Student: The target is a UspA domain-containing protein, and the site sets charged and polar groups beside a strand of hydrophobic residues. How does a nanobody cover the greasy part while finding partners for the polar groups it takes out of water?

The target sequence is: MNKILIPIDQSEHSMKSFEYADQLYEKYQSEITVLNVQKKVYDGDKPADEILKRAEEYFNRREIPVVLRAEKTNDIAEKILEISEKDGFDLIIMTSHGMNAGKRLRLGSVTNKVVYHVKTPILVVK

The starting nanobody is: QVQLVESGGGLVQAEGSLRLSCLVSGDISGPYLLGWYRQAPGKQREFVARISKKGRTKYADSVRGRFTISKDNSKKTLYLQMGSLQPEDTAVYYCRLIFGLEYWGQGTQVTVSS

Tutor: Every effect on binding here is a judgment from computed structures of the complex, with neither structures nor outcomes measured. Numbering is sequential along each chain, without an antibody scheme. At the start, binder Tyr37, Arg50 and Arg96 give target Glu31 its polar partners. Binder Pro31, Leu33 and Ile98 surround target Pro65, and the backbone of binder Gly100 hydrogen bonds to the target strand at Val66 and Leu68. Each step makes swaps in the best binder so far, the incumbent.

Student: What does Pro31Ile do in CDR1?

Tutor: It ranks far lower than the start. Isoleucine meets the same target loop residues as proline, Glu63, Ile64 and Pro65. Elsewhere, binder Arg50 trades its salt bridge to target Glu31 for a bond to the Tyr28 backbone, and binder Lys58 loses its backbone partners. Proline's rigid ring may hold CDR1 in a shape that seats the rest of the nanobody.

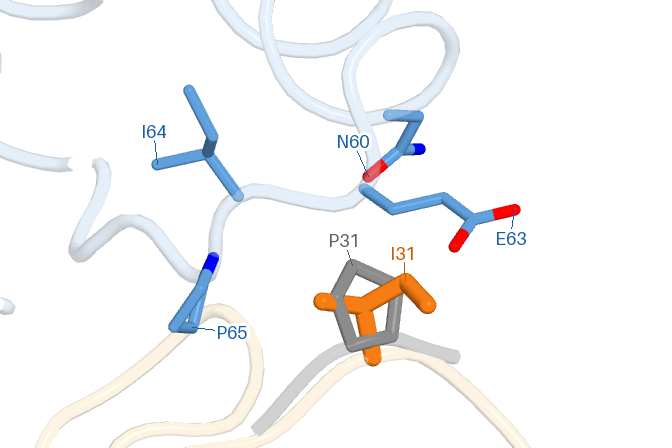
Pro31Ile is shown with the old side chain gray, the new one orange, and target Asn60, Glu63, Ile64 and Pro65 blue. Only one of the repeated predictions is pictured each time, with dashes for its possible hydrogen bonds; the description keeps to bonds found in a majority of the models.

Student: And Pro31Asn + Leu33His, both in CDR1?

Tutor: Predicted binding is weaker. The nanobody shifts, with Asn31 leaving the target loop for Asn60, and His33 exchanging target Tyr25 and Glu31 for Glu63. Binder Tyr37 also loses its hydrogen bond to Glu31. Polar groups may suit this patch poorly, but neither swap can be blamed alone.

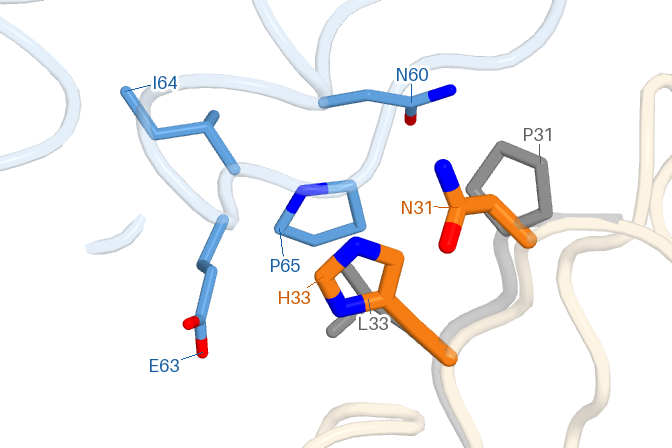
Pro31Asn + Leu33His appears near target Asn60, Glu63, Ile64 and Pro65, with the old binder laid onto the new pose.

Student: What about Ser52Thr + Leu101Lys?

Tutor: The pair ranks higher and becomes the incumbent. In CDR2, serine only grazes target Tyr25 and Gln29, whereas threonine, with its extra methyl, rests against Gln29. Binder Arg50 also settles against Gln29 and bonds to the target Tyr28 backbone, giving up its Glu31 salt bridge. Position 101 in CDR3 stays at the fringe. Closer packing around Gln29 is a plausible cause, though the step doesn't separate the swaps.

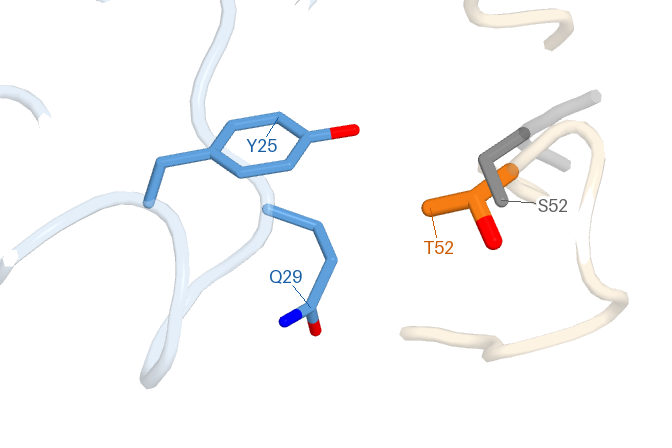
Ser52Thr is shown beside target Tyr25 and Gln29.

Student: How does Pro31Phe + Lys58Gly fare?

Tutor: It scores below the incumbent. Of proline's target partners, Phe31 keeps only Glu63. Glycine in CDR2 removes lysine's hydrogen bond to the target Lys27 backbone and its contact with Tyr28. Binder Gly100 also comes unpaired from the strand, so several losses could contribute.

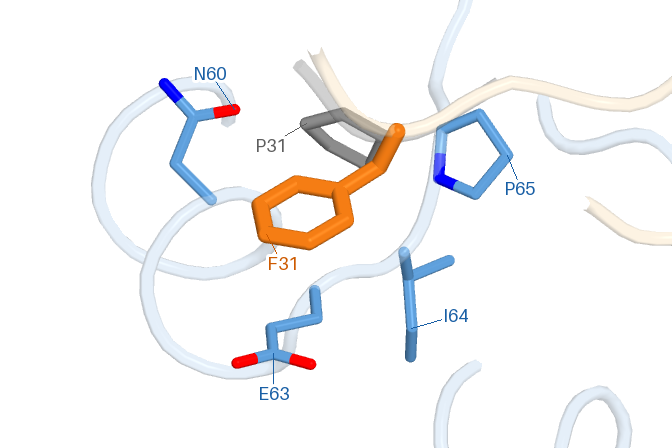
Pro31Phe is shown with target Asn60, Glu63, Ile64 and Pro65.

Student: What happens with Leu33Ala?

Tutor: It is predicted to be neutral, so leucine stays. Alanine still touches target Pro65 but no longer reaches Glu31. Binder Arg50 regains its salt bridge to that glutamate while packing around target Gln29 is lost, and these changes may roughly cancel.

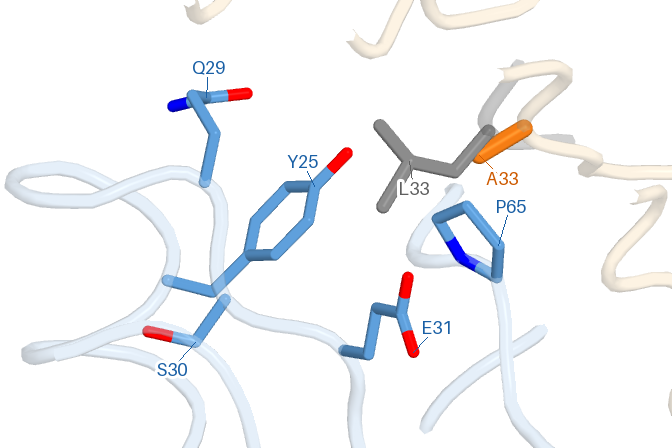
Leu33Ala appears among target Tyr25, Gln29, Ser30, Glu31 and Pro65.

Student: And Ile98Ser, in CDR3?

Tutor: It ranks about level, and the incumbent stands. Isoleucine lies against target Glu31, Pro65, Val66 and Val67. Serine gives up that packing but donates a hydrogen bond to Glu31, which may compensate at this border between polar and greasy surfaces.

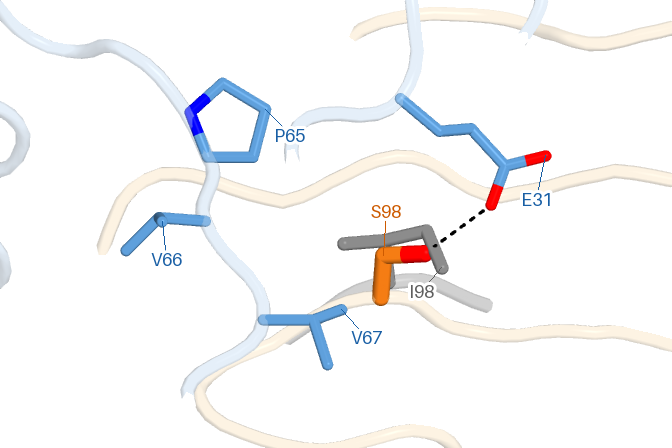
Ile98Ser is shown with target Glu31, Pro65, Val66 and Val67.

Student: What comes of Leu33Ser + Arg50Leu?

Tutor: Predicted binding is about unchanged, and neither swap is kept. Ser33 retains target Pro65. In CDR2, leucine cannot make arginine's hydrogen bonds to target Asn2 and the backbone of Met1, Tyr28 and Gln29. Binder Lys58 picks up Asn2, but the contacts don't fully explain why the loss is tolerated.

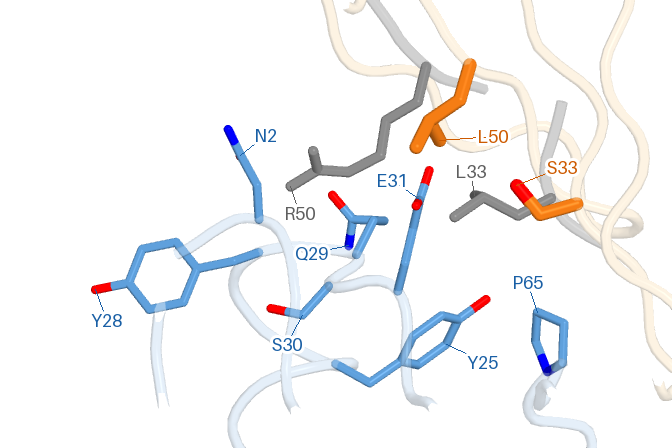
Leu33Ser + Arg50Leu appears with target residues including Asn2, Tyr28, Gln29, Glu31 and Pro65.

Student: How about Thr52Ser + Gly100Asp?

Tutor: The modelled interaction gets weaker. Returning to serine loosens the contact with target Gln29, while Asp100 merely brushes target Val66, without glycine's backbone bonds to Val66 and Leu68. A carboxylate may be costly beside this hydrophobic strand, although the reversion could share responsibility.

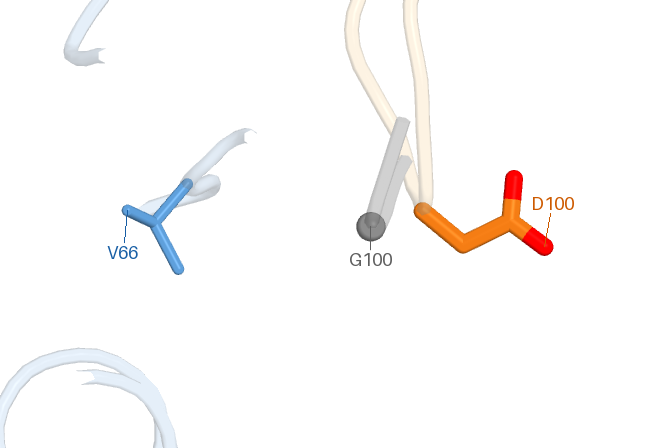
Gly100Asp is shown beside target Val66.

Student: Where does Leu33Thr + Lys58Ile land?

Tutor: Far below the incumbent. Threonine loses leucine's packing against target Glu31 and Pro65. Ile58 touches target Gln29 in place of Tyr28 and has no amino group to offer the Lys27 backbone. Binder Arg96 also packs less closely on Glu31. Loosening two regions together may account for the large drop.

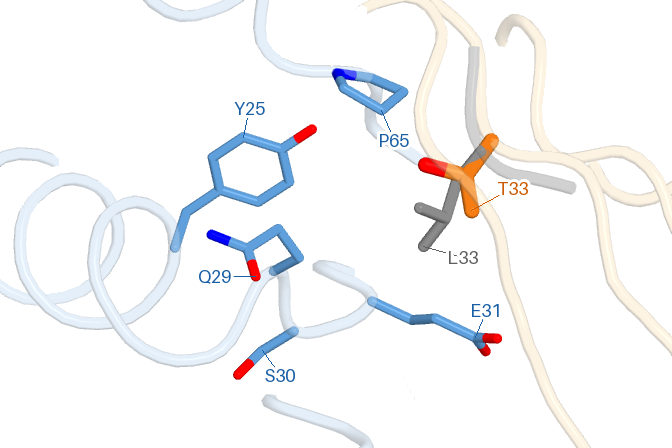
Leu33Thr appears among target Tyr25, Gln29, Ser30, Glu31 and Pro65.

Student: What does Pro31Val do?

Tutor: It is predicted to be deleterious. Valine is close to proline in size and keeps target Glu63, Ile64 and Pro65, yet binder Gly100 loses its backbone bond to target Val66. As with isoleucine, the losses appear elsewhere, suggesting that proline's backbone restraint matters beyond its hydrophobic surface.

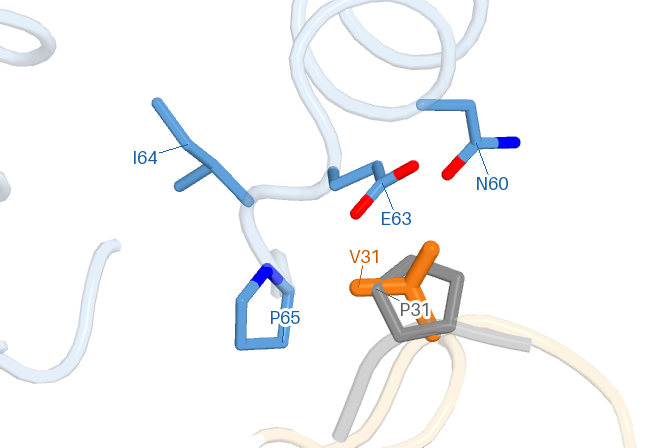
Pro31Val is shown with target Asn60, Glu63, Ile64 and Pro65.

Student: And Gly100Met?

Tutor: It scores about the same, so glycine stays. Methionine preserves the backbone bonds to target Val66 and Leu68 and adds packing on Glu56 and Leu68, to no clear advantage. So a side chain can fit here, and the contrast with aspartate suggests that keeping the strand pairing is what counts.

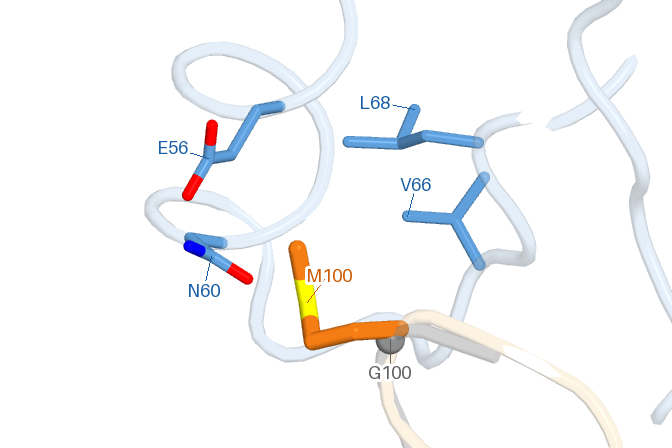
Gly100Met appears beside target Glu56, Asn60, Val66 and Leu68.

Student: What about Phe99Asn, next door in CDR3?

Tutor: Predicted binding is stronger, making this the new incumbent. Phenylalanine has no consistent target contact, and asparagine only skims target Val66. The gains lie elsewhere, as binder Pro31 reaches target Asn60 and binder Glu102 meets target Val67. Replacing an unengaged aromatic ring may let CDR3 settle better, but direct contacts don't explain the result.

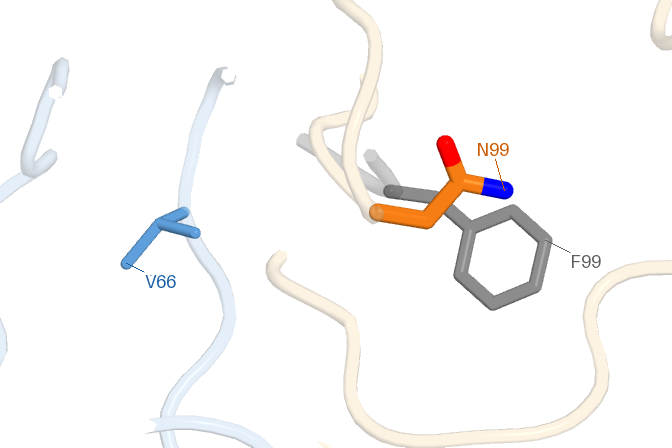
Phe99Asn is shown near target Val66.

Student: How does Leu33Ile compare?

Tutor: It ranks lower than the new incumbent. Both isomers contact target Glu31 and Pro65, but binder Pro31 loses target Asn60. Branching next to the backbone may nudge CDR1, so even a conservative swap can carry a cost.

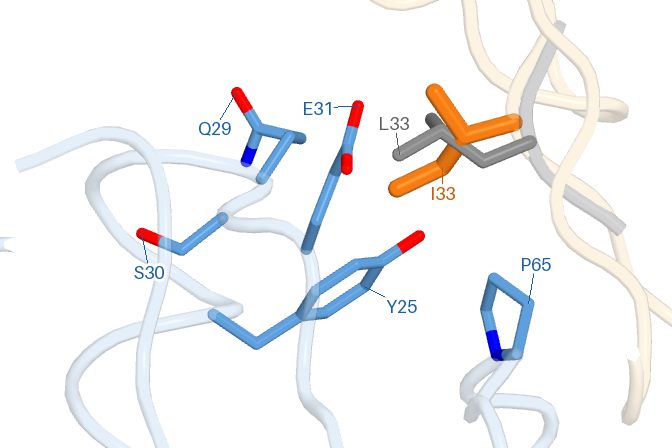
Leu33Ile appears among target Tyr25, Gln29, Ser30, Glu31 and Pro65.

Student: And Pro31Trp?

Tutor: That weakens the modelled interaction. Tryptophan keeps target Glu63 and Pro65 but loses Asn60 and Ile64, and binder Leu33 comes away from Pro65. The large ring probably cannot nestle where proline does.

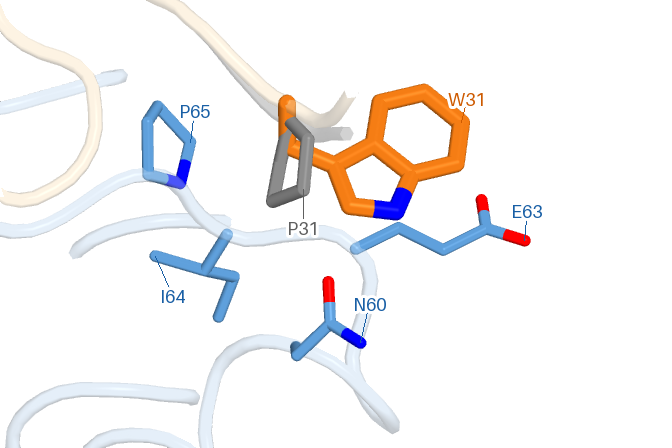
Pro31Trp is shown with target Asn60, Glu63, Ile64 and Pro65.

Student: What does Pro31Val + Tyr32Phe give?

Tutor: A design that scores below the incumbent. Valine misses target Asn60, while binder position 32 hardly reaches target Pro65 with or without its hydroxyl. This agrees with the earlier valine step, with no sign of rescue by phenylalanine.

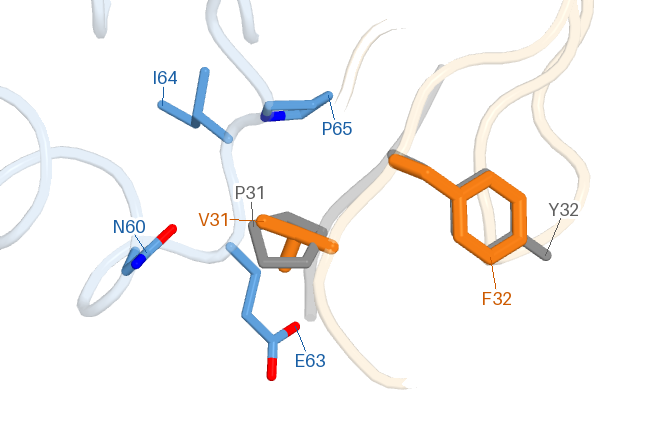
Pro31Val + Tyr32Phe appears near target Asn60, Glu63, Ile64 and Pro65.

Student: How about Pro31Glu + Arg96Lys?

Tutor: Together they are predicted to be deleterious. Glu31 on the binder loses target Asn60 and Ile64 and brings a negative charge close to target Glu63. In CDR3, Lys96 behaves like arginine, keeping the salt bridge to target Glu31 and staying near the like charge of target Lys3. That makes the proline swap the likelier cause, though it isn't isolated.

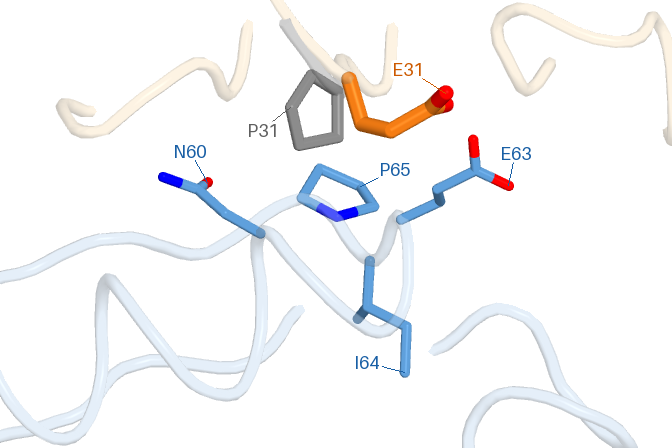
Pro31Glu is shown with target Asn60, Glu63, Ile64 and Pro65.

Student: What happens with Leu33Phe?

Tutor: It ranks lower. The ring adds target Tyr25, Gln29 and Ser30 to leucine's partners, but binder Arg50 and Thr52 lose their packing on Gln29, with Arg50 turning to target Glu31. Alanine causes a similar rearrangement without a penalty, so the ring's bulk may be the trouble. Touching more residues need not mean fitting better.

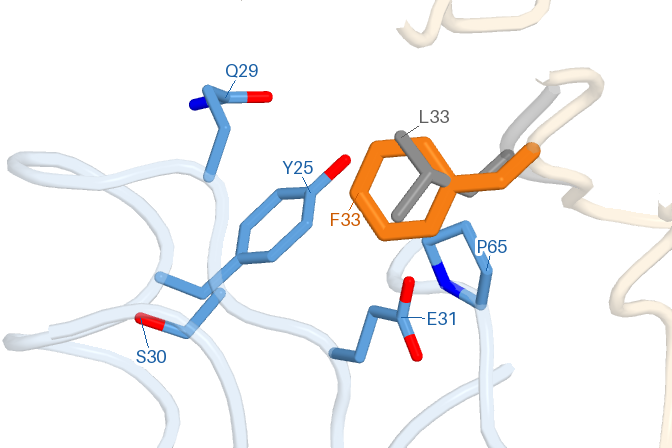
Leu33Phe appears among target Tyr25, Gln29, Ser30, Glu31 and Pro65.

Student: Which design comes out on top?

Tutor: The one carrying Ser52Thr + Phe99Asn + Leu101Lys. It ranks far higher than the start, and its interface is predicted with moderate confidence.

Its sequence is: QVQLVESGGGLVQAEGSLRLSCLVSGDISGPYLLGWYRQAPGKQREFVARITKKGRTKYADSVRGRFTISKDNSKKTLYLQMGSLQPEDTAVYYCRLINGKEYWGQGTQVTVSS

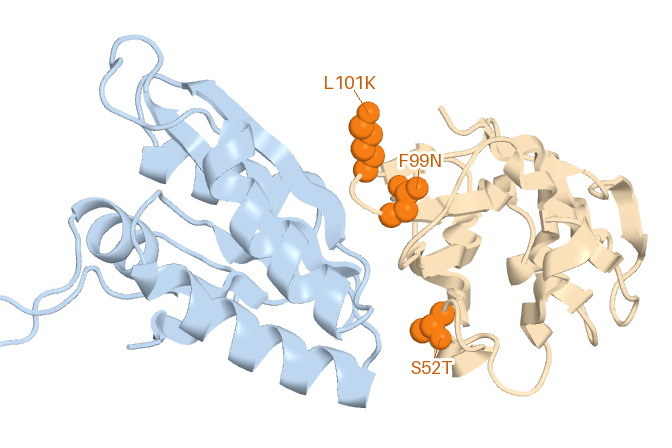
The whole final complex has the target pale blue, the binder pale orange, and the side chains that differ from the start as orange spheres.

Student: So what does this target want from a binder?

Tutor: The predictions favor compact packing around target Pro65, backbone pairing with the adjoining strand, and polar partners for target Glu31. On the binder, that means proline at 31, leucine at 33 with alanine tolerated, and a residue at 100 that keeps its backbone bonds to target Val66 and Leu68, as glycine and methionine do. Binder Tyr37 and a positive charge at 96 serve Glu31, though neither is tested alone, and position 98 accepts either isoleucine's packing or serine's hydrogen bond.

They also favor asparagine over phenylalanine at binder position 99, and Thr52 against target Gln29, in company with binder Lys101. Binder Lys58 seems worth keeping, although it is only replaced in paired swaps, while Arg50 appears more replaceable than its hydrogen bonds suggest. The things to avoid are replacing Pro31, putting an aromatic or beta-branched side chain at 33, and probably placing a negative charge beside target Glu63 or at binder position 100.